A tryptophan on a helix, Trp67 of the target, is the landmark of this site. The target is an antibiotic biosynthesis monooxygenase family protein from bacteria, and the binder is a nanobody. Numbering runs sequentially along each chain as shown.

Target sequence: MIRIAYKWKVQKSNQEKFKTAWAKATSKIRASKNGARGSVLLHSHQDSTEFLTIARWDTIESWQQFWKSPLKKEMQPMHDIAERLSVDVFEEIEDFTI
Starting binder sequence: EVQLQASGGGLVQAGGSLRLSCAASRSLLDFLSMGWYRQAPGKQRELVASITDFDKLKYPDSVKGRFAISRDNAENTVYLQMNSLKPEDTAVYYCNTRDLRGRDFWGQGTQVTVSS

Structure prediction before any mutation:
């Protein structure tokens, strides 16, 4: 199980549109049954223009196949109104959350 | 094990143009971003142009409006069109890619010299 962390810069005027675009993209990608387990959207308390989205995928291979697939275009509306600052890939080791 | 081959450098008069090419050893669809950097003697390497996998472009103010990055996915090649060249654009130019795991790959540089 892996986590993909995307950091975003989103101008204040675009933040409601960004939340809507993220929700729509996440719903479509998760429904495709390609190893996607959904995503979480986080807003920074330290920089009001910064957002973090964290996707969960079954395997790195399933995420890489998605990235090469036509389904990746579901993320385009987020990129149209926000700047992706980084992409970081993590192996899930332990999860003690409820 | 991504190999990047930069070419198209040379000597040009001020006000002239050059087009740099960067051929990748694998599909450009494997990368999150592609870009061009330059380094003049005694200076730090600086970004000149970048393009993301969603075709988002970025240029520093020093080259904005004069330089254009583009890509050809069929030829696995990234281009830098440099117009209205100035002597201060003289540098070694490097292409770079970043893969889906965040690893950076660098080409060998190509020299660009702009004479007054």
């Amino acid at each position: 199980m892996i986590r993909i962390a995307y950091k975003w810069k989103v101008q204040k005027s675009n933040q409601e549109k960004f939340k809507t675009a993220w929700a729509k993209a996440t719903s479509k990608i998760r429904a495709s049954k390609n190893g996607a387990r959904g995503s979480v959207l986080l807003h920074s308390h330290q920089d009001s223009t910064e957002f973090l989205t964290i996707a969960r995928w079954d395997t790195i291979e399933s995420w890489q196949q998605f990235w090469k697939s036509p389904l990746k275009k579901e993320m385009q509306p987020m990129h149209d109104i926000a700047e992706r600052l980084s992409v970081d890939v993590f192996e899930e080791i332990e999860d003690f959350t409820i | 094990e991504v190999q990047l081959q930069a070419s198209g450098g040379g000597l040009v008069q001020a006000g002239g143009s050059l087009r740099l090419s960067c051929a990748a050893s694998r599909s450009l669809l494997d990368f999150l971003s592609m870009g061009w950097y330059r380094q003049a003697p005694g200076k730090q390497r600086e970004l000149v142009a970048s393009i993301t996998d969603f075709d988002k472009l970025k240029y520093p103010d020093s080259v904005k409006g004069r330089f254009a990055i583009s890509r050809d996915n069929a030829e696995n090649t990234v281009y830098l069109q440099m117009n209205s060249l100035k002597p201060e654009d003289t540098a070694v130019y490097y292409c770079n890619t970043r893969d889906l795991r965040g690893r950076d790959f660098w080409g060998q540089g190509t020299q660009v010299t702009v004479s007054s």

Around Trp67, the target's helices supply Ile60, Trp63, Gln64, Lys68, Lys72, Met75, Gln76, His79 and Asp80, and its strands supply Glu83, Arg84, Val87, Asp88 and Val89. The site is therefore greasy in the middle, with several basic and a few acidic residues around it.

In the starting design, CDR1 placed Asp30 in a salt bridge with the target's Lys68, and Leu32 against Trp67 and Val87. In CDR2, Asp53 formed salt bridges with Lys72 and Arg84 and a hydrogen bond to Trp67, Phe54 lay across Trp67, Lys72, Met75, Gln76 and His79, Lys56 hydrogen-bonded to the backbone of His79, and Lys58 paired with Glu83. In CDR3, Leu100 covered Trp63, Gln64 and Trp67, and Arg101 rested on Ile60.

All structures and outcomes below were computed from models of the two proteins together; none was measured.

## Trial 1: Asp53Asn and Phe54Lys

Note on Asp53Asn with Phe54Lys: the pair was predicted to weaken affinity for the target by a large margin. Binder Asp53 had held the target's Lys72 and Arg84 through its charge, and Phe54 had covered Trp67 and its neighbors. Neither new side chain could be placed reliably. Asparagine has no charge to offer those basic residues, which may have contributed, but the two changes were not separated. The best design so far stayed as it was.

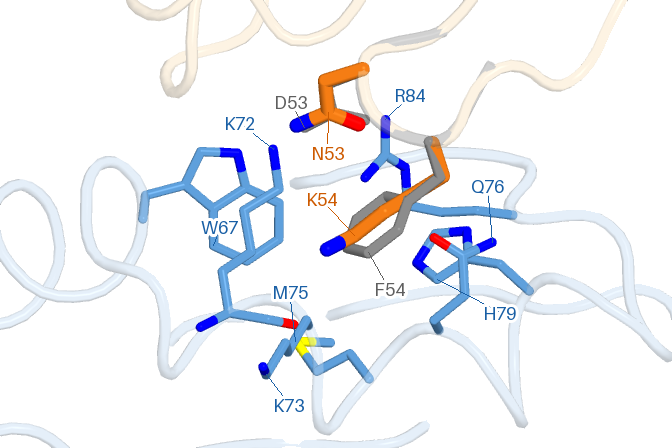
Close-up of Asp53Asn and Phe54Lys laid onto the earlier design's pose, with old side chains gray, new ones orange, and target residues including Trp67, Lys72 and Arg84 blue. The close-ups each come from a single predicted structure, whose polar contacts are dashed; the text counts only contacts that most of the models share.

## Trial 2: Phe54Leu and Leu100Glu

After Phe54Leu and Leu100Glu, the binder was expected to show a large loss in affinity relative to the best design so far. Phe54 in CDR2 and Leu100 in CDR3 had both rested on the target's Trp67, with Leu100 also reaching Trp63 and Gln64. The model gave no trustworthy position for either replacement. A charged glutamate probably suited the tryptophan surface poorly, though the share of each change remained unknown. Neither was kept.

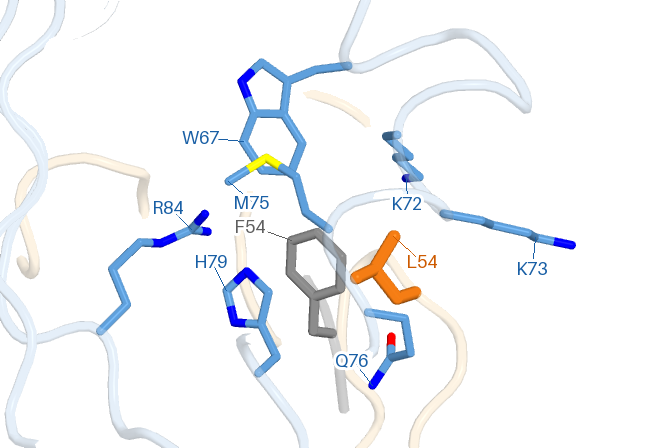
Close-up of Phe54Leu, with target residues including Trp67, Met75, Gln76 and His79.

## Trial 3: Phe54Thr

The call for Phe54Thr was that predicted binding was down, and far down. This change stood alone, so the loss belonged to position 54. Phenylalanine had spread over the target's Trp67, Lys72, Met75, Gln76 and His79; threonine's placement was too uncertain to read. The likely reason is that threonine is small and lacks an aromatic ring. Phe54 was retained.

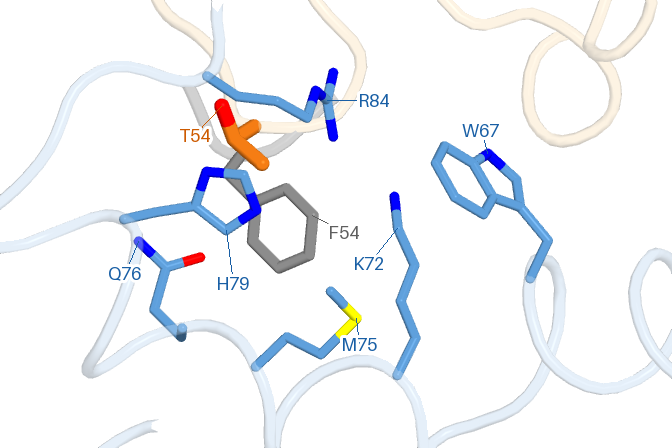
Close-up of Phe54Thr, with target residues including Trp67, Lys72, Met75 and His79.

## Trial 4: Asp30Tyr, Lys58Asp and Arg101Pro

The variant with Asp30Tyr, Lys58Asp and Arg101Pro was predicted to show weaker binding than the best design so far, a plain loss. Asp30 had paired with the target's Lys68, Lys58 with its Glu83, and Arg101 had lain on its Ile60. None of the replacements settled into a dependable position. Lys58Asp would put an acid where the target already has one, a plausible source of repulsion, but the three changes could not be told apart. All were dropped.

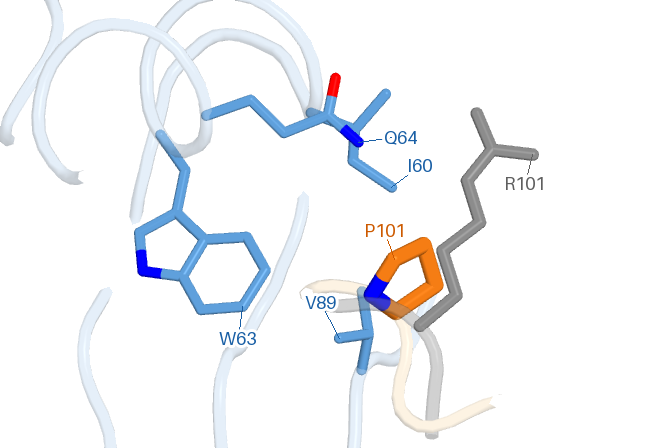
Close-up of Arg101Pro, with target residues Ile60, Trp63, Gln64 and Val89.

## Trial 5: Leu29Gln, Ser33Gly and Leu57Ile

If tested, the design with Leu29Gln, Ser33Gly and Leu57Ile was expected to come out ahead of the best design so far, by a plain margin. The contacts did not explain why. In CDR1, residue 29 only grazed the target, near Lys68 before and near Trp67 and Lys68 after. Positions 33 (CDR1) and 57 (CDR2) had no steady contact in either form, and Lys56 even lost its hydrogen bond to the backbone of His79. All three changes were carried forward together, with no way to say which mattered.

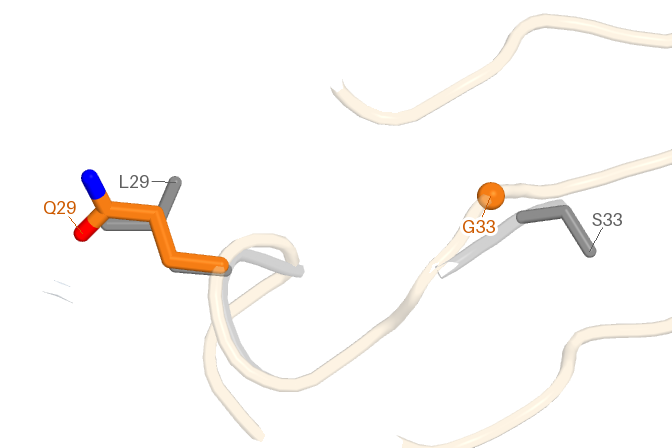
Close-up of Leu29Gln and Ser33Gly, with no target residue close enough to be drawn.

## Trial 6: Phe54Gln and Lys58His

Bearing Phe54Gln and Lys58His, the binder was predicted to bind the target much less strongly. Phe54 had kept its broad contact around the target's Trp67, and its backbone hydrogen-bonded to Gln76; Lys58 had paired with Glu83. Both new side chains were left without a reliable position. Glutamine is polar and not aromatic, which may have cost contact with the greasy patch, although Lys58His could have shared in the loss. Neither change was kept.

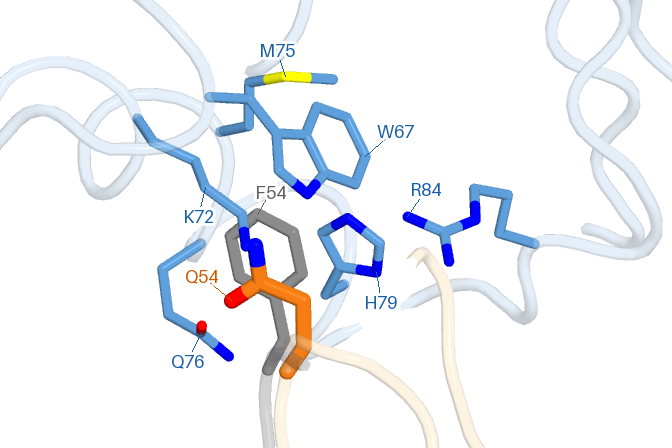
Close-up of Phe54Gln, with target residues including Trp67, Met75, Gln76 and His79.

## Trial 7: Lys56Arg

Note on Lys56Arg: the change was predicted to leave affinity for the target about as it was. Lysine at this CDR2 position had made only light contact with the target's His79 and Asp80. Arginine rested on His79, hydrogen-bonded to its backbone and formed a salt bridge with Asp80. Both residues carry positive charge, which may be why the exchange was tolerated, but the richer contacts brought no predicted gain. The best design so far kept Lys56.

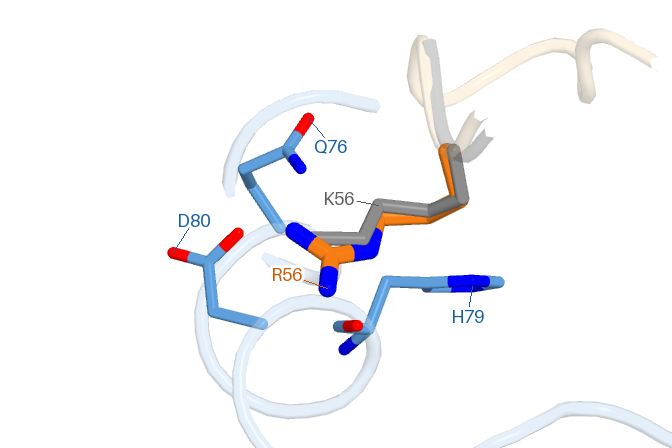
Close-up of Lys56Arg, with target residues Gln76, His79 and Asp80.

## Trial 8: Arg101Asn and Gly102Ala

After Arg101Asn and Gly102Ala, the binder was expected to show a plain gain in affinity over the best design so far. In CDR3, Arg101 had lain on the target's Ile60; Asn101 only skimmed Ile60, Gln64 and Val89. Ala102 came lightly near Val87 and Val89, where glycine had made no steady contact. The backbone of neighboring Leu100 also gained a hydrogen bond to Gln64, which may have helped. Both changes were carried forward, their separate effects unresolved.

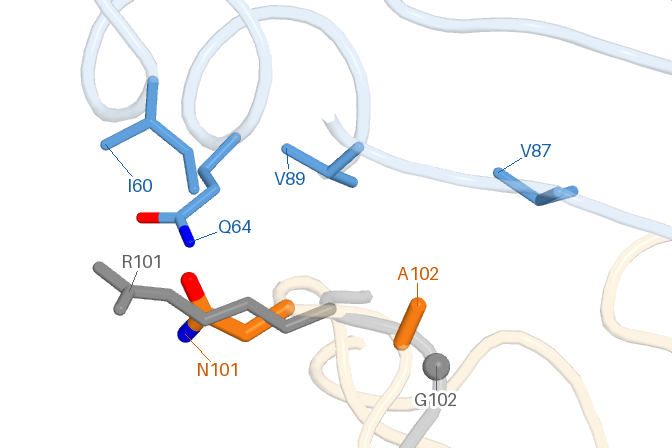
Close-up of Arg101Asn and Gly102Ala, with target residues Ile60, Gln64, Val87 and Val89.

## Trial 9: Leu32Tyr and Lys58Ala

The call for Leu32Tyr with Lys58Ala was that predicted binding was far down. Tyr32 kept the CDR1 contacts with the target's Trp67 and Val87 and the backbone hydrogen bond to Arg84, and also lay against Arg84. Ala58, by contrast, touched nothing steadily, so the salt bridge from Lys58 to Glu83 was gone. That lost charge pair is a reasonable suspect, but the changes came together, and contacts from Lys56 and Leu100 shifted too. Neither was kept.

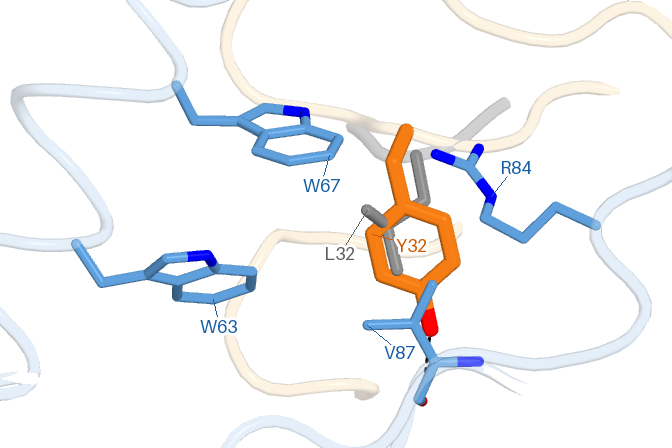
Close-up of Leu32Tyr, with target residues Trp63, Trp67, Arg84 and Val87.

## Trial 10: Gln29Leu, Asp53Arg and Asn101Tyr

The variant with Gln29Leu, Asp53Arg and Asn101Tyr was predicted to show much weaker binding than the best design so far. Asp53 had been engaged with the target's Trp67, Lys72 and Arg84, while Gln29 and Asn101 made only light contact. No replacement was placed with confidence. Arginine at 53 would face basic residues with a like charge, a probable handicap, though the other two changes may have added to it. All three were dropped.

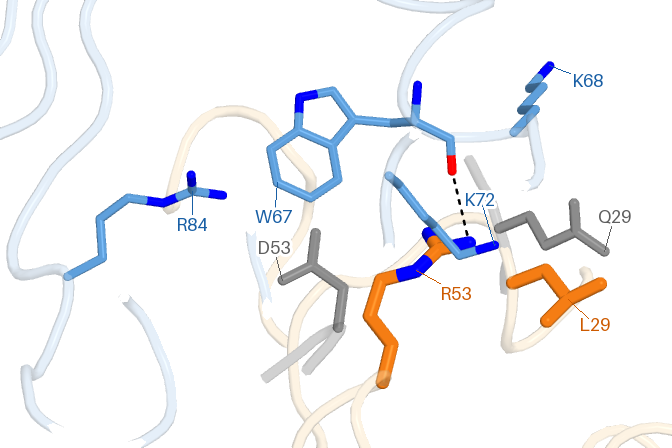
Close-up of Asp53Arg and Gln29Leu, with target residues Trp67, Lys68, Lys72 and Arg84.

## Trial 11: Phe54Leu and Asn101His

If tested, the design with Phe54Leu and Asn101His was expected to come out far behind the best design so far. Phe54 had again covered the target's Trp67, Lys72, Met75, Gln76 and His79, whereas Asn101 had only brushed Ile60, Gln64 and Val89. Neither new side chain had a position worth interpreting. Losing the aromatic ring may have mattered, but this pair could not prove it. Both changes were set aside.

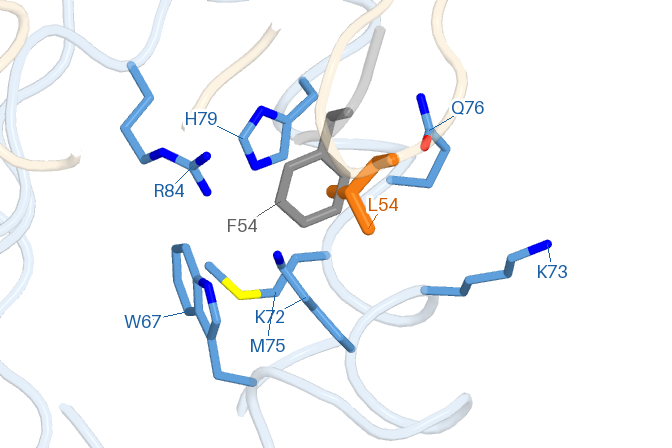
Close-up of Phe54Leu, with target residues including Trp67, Lys72, Gln76 and His79.

## Trial 12: Asp104Glu

Bearing Asp104Glu, the binder was predicted to bind the target more strongly, by a plain margin. Residue 104, in CDR3, had no steady contact with the target as aspartate or as glutamate, and the charge was unchanged. The only recorded difference was a hydrogen bond from the backbone of Phe54 to the target's Gln76. Whether that accounted for the gain is unclear. Asp104Glu was carried forward.

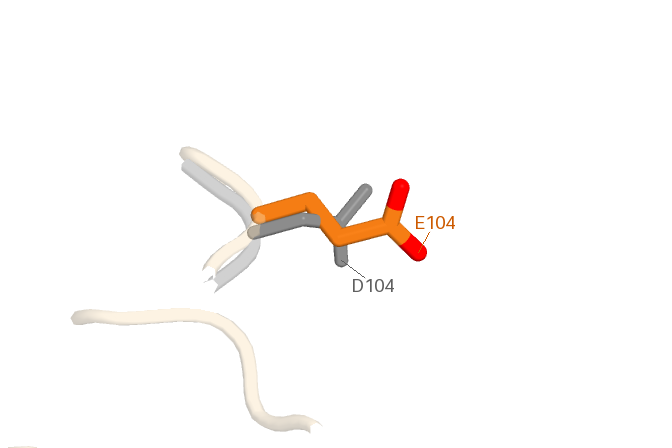
Close-up of Asp104Glu, with no target residue close enough to be drawn.

## Trial 13: Gln29Glu, Asp53Leu and Asn101Tyr

Note on Gln29Glu, Asp53Leu and Asn101Tyr: together they were predicted to weaken affinity for the target by a large margin. Asp53 had bridged to the target's Lys72 and Arg84 and hydrogen-bonded to Trp67. The replacements had no dependable positions. Leucine cannot form a salt bridge, a likely part of the problem, but the trial did not isolate it. None of the three was kept.

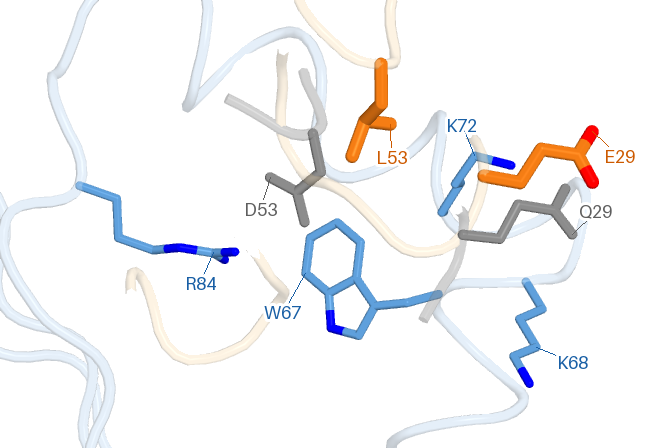
Close-up of Asp53Leu and Gln29Glu, with target residues Trp67, Lys68, Lys72 and Arg84.

## Trial 14: Phe54Leu

After Phe54Leu alone, the binder was expected to show a large loss in affinity relative to the best design so far. Phe54 had covered Trp67, Lys72, Met75, Gln76 and His79 of the target, with its backbone hydrogen-bonded to Gln76. Leucine's position was not reliable. Since leucine is also greasy, the result suggests that the aromatic ring itself was important here. Phe54 stayed.

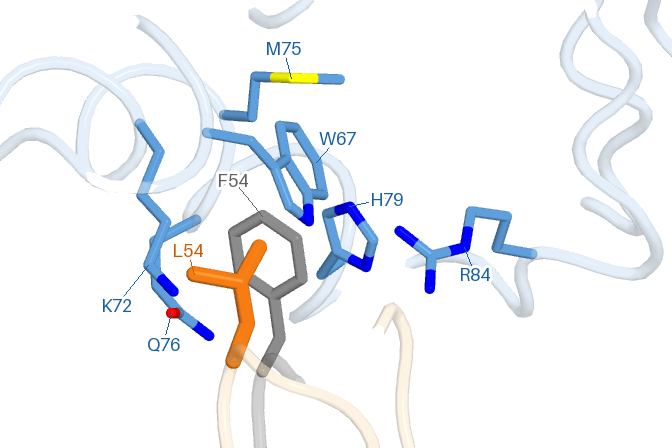
Close-up of Phe54Leu, with target residues including Trp67, Met75, Gln76 and His79.

## Trial 15: Leu32Trp

The call for Leu32Trp was that predicted binding was far down. Trp32 kept leucine's contacts with the target's Trp67 and Val87 and the backbone hydrogen bond to Arg84, and added contact with Trp63. Elsewhere, backbone hydrogen bonds from Asp53 to Lys72 and from Leu100 to Gln64 disappeared. The bulkier side chain may have disturbed its neighbors. Leu32 was retained.

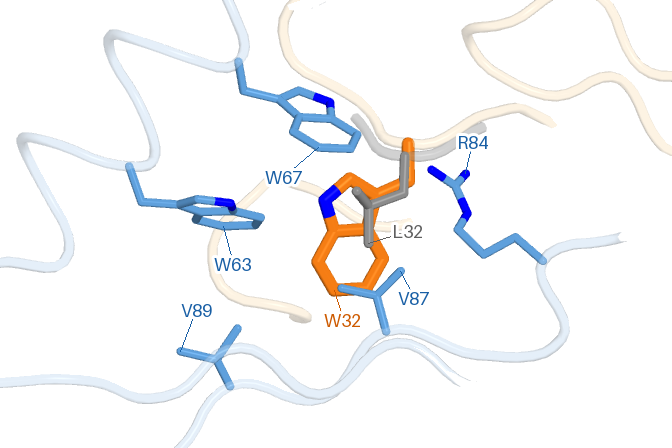
Close-up of Leu32Trp, with target residues including Trp63, Trp67, Arg84 and Val87.

## Trial 16: Lys58Asn, Arg98Ser and Leu100Pro

The variant with Lys58Asn, Arg98Ser and Leu100Pro was predicted to show much weaker binding than the best design so far. Asn58 lost the salt bridge to the target's Glu83, and Ser98 lost a light touch on Val87. Pro100 still met Trp63 and Trp67 but gave up Gln64 and Lys68, including the backbone hydrogen bond to Gln64. The uncharged asparagine could not replace lysine's pairing, but blame could not be divided among the three. None was kept.

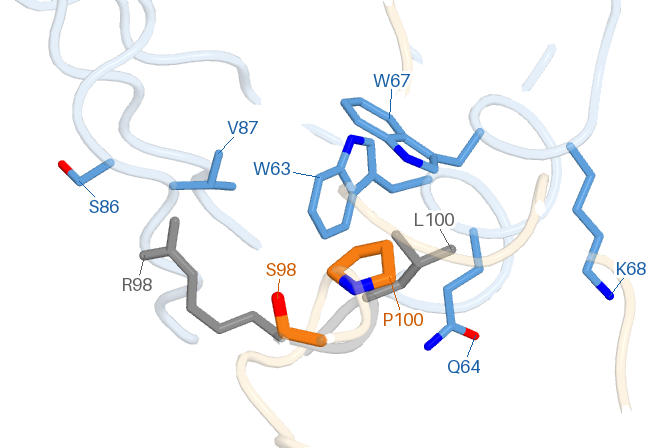
Close-up of Leu100Pro and Arg98Ser, with target residues including Trp63, Gln64, Trp67 and Val87.

## Trial 17: Leu100Lys

If tested, Leu100Lys was expected to come out far behind the best design so far. Leu100 had rested on the target's Trp63, Gln64, Trp67 and Lys68, with a backbone hydrogen bond to Gln64. Lys100 kept only the two tryptophans. A positive charge close to the target's Lys68 was probably unwelcome. With no other change present, the loss belonged to this position, and Leu100 stayed.

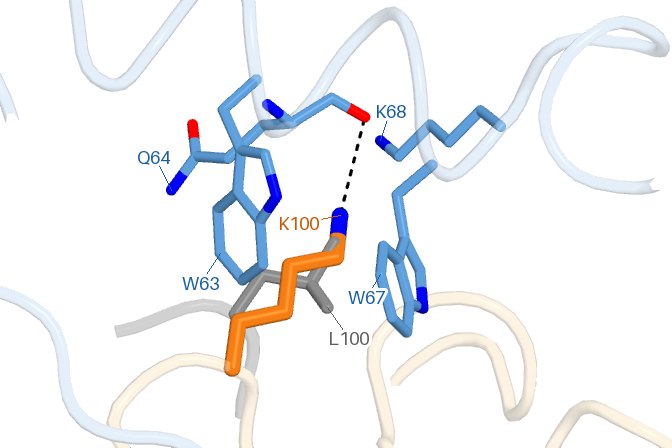
Close-up of Leu100Lys, with target residues Trp63, Gln64, Trp67 and Lys68.

## Trial 18: Asp53Pro

Bearing Asp53Pro, the binder was predicted to bind the target much less strongly. Pro53 barely met the target's Trp67 and Lys72, and the salt bridges to Lys72 and Arg84 were gone. Lys56 also lost its contacts with His79 and Asp80. New contacts from Phe31 to Trp67 and from Leu32 to Trp63 did not make up for this. The missing negative charge is the simplest explanation. Asp53 was retained.

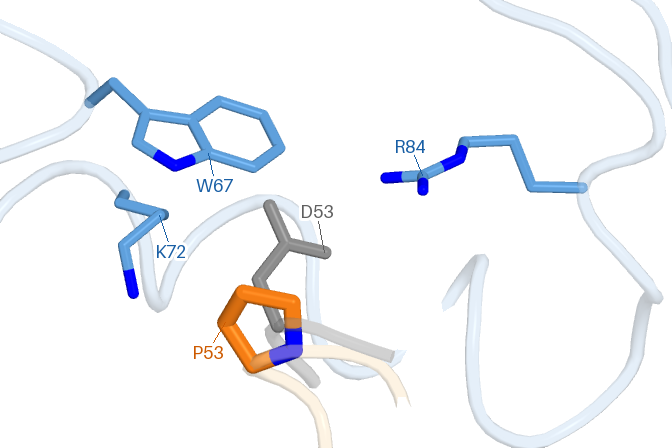
Close-up of Asp53Pro, with target residues Trp67, Lys72 and Arg84.

## Trial 19: Asp53Gln

Note on Asp53Gln: the change was predicted to weaken affinity for the target by a large margin. Aspartate had joined salt bridges to the target's Lys72 and Arg84 with a hydrogen bond to Trp67. Glutamine, polar but uncharged, had no position that could be trusted. The result fits a need for negative charge here. Asp53 remained in place.

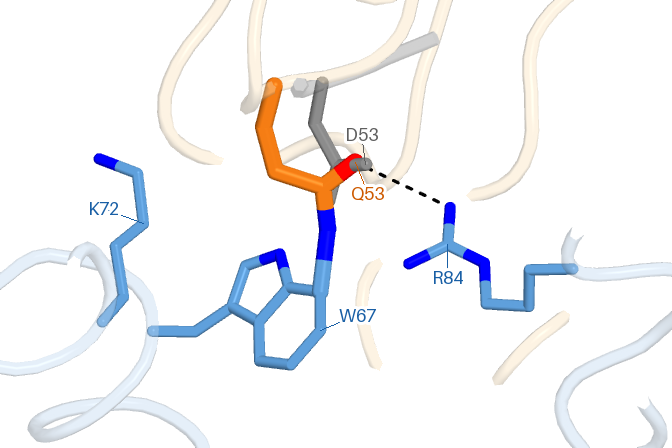
Close-up of Asp53Gln, with target residues Trp67, Lys72 and Arg84.

## Final design and lessons

The best design overall was the one from trial 12, predicted to bind far better than the starting design. It carried Leu29Gln, Ser33Gly, Leu57Ile, Arg101Asn, Gly102Ala and Asp104Glu.

Final binder sequence: EVQLQASGGGLVQAGGSLRLSCAASRSLQDFLGMGWYRQAPGKQRELVASITDFDKIKYPDSVKGRFAISRDNAENTVYLQMNSLKPEDTAVYYCNTRDLNAREFWGQGTQVTVSS

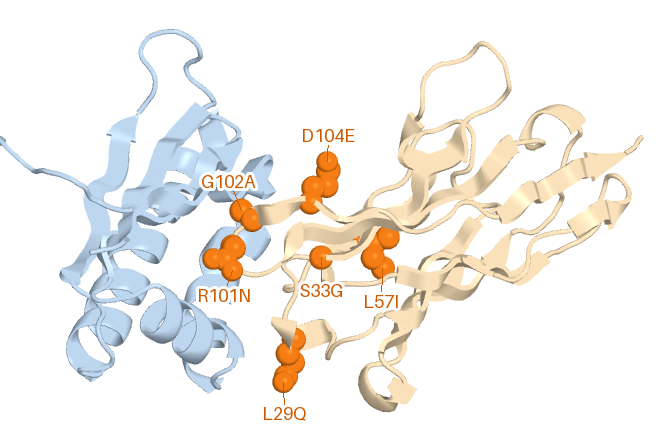
The whole final complex, target pale blue and binder pale orange, with the side chains that differ from the start as orange spheres.

The predictions favored an aromatic phenylalanine at binder position 54, over the target's Trp67, Met75 and His79; leucine and threonine each failed there alone. They favored an acid at 53, facing Lys72 and Arg84, where proline and glutamine failed alone and every other replacement failed in company. At 100, a greasy leucine suited the target's Trp63 and Trp67, and lysine did not. At 32, leucine was preferred to the larger tryptophan; tyrosine was tried only alongside another change.

Support for Lys58 opposite Glu83 and Asp30 opposite Lys68 was weaker, because their replacements were never tested alone. Position 56 accepted either lysine or arginine near Asp80. The predicted gains came from changes at the edge of the interface or away from it, for reasons the contacts left largely open. For this target, the predictions favored keeping the greasy and charged core intact, avoiding basic residues beside its lysines and arginine, and looking for improvement around that core.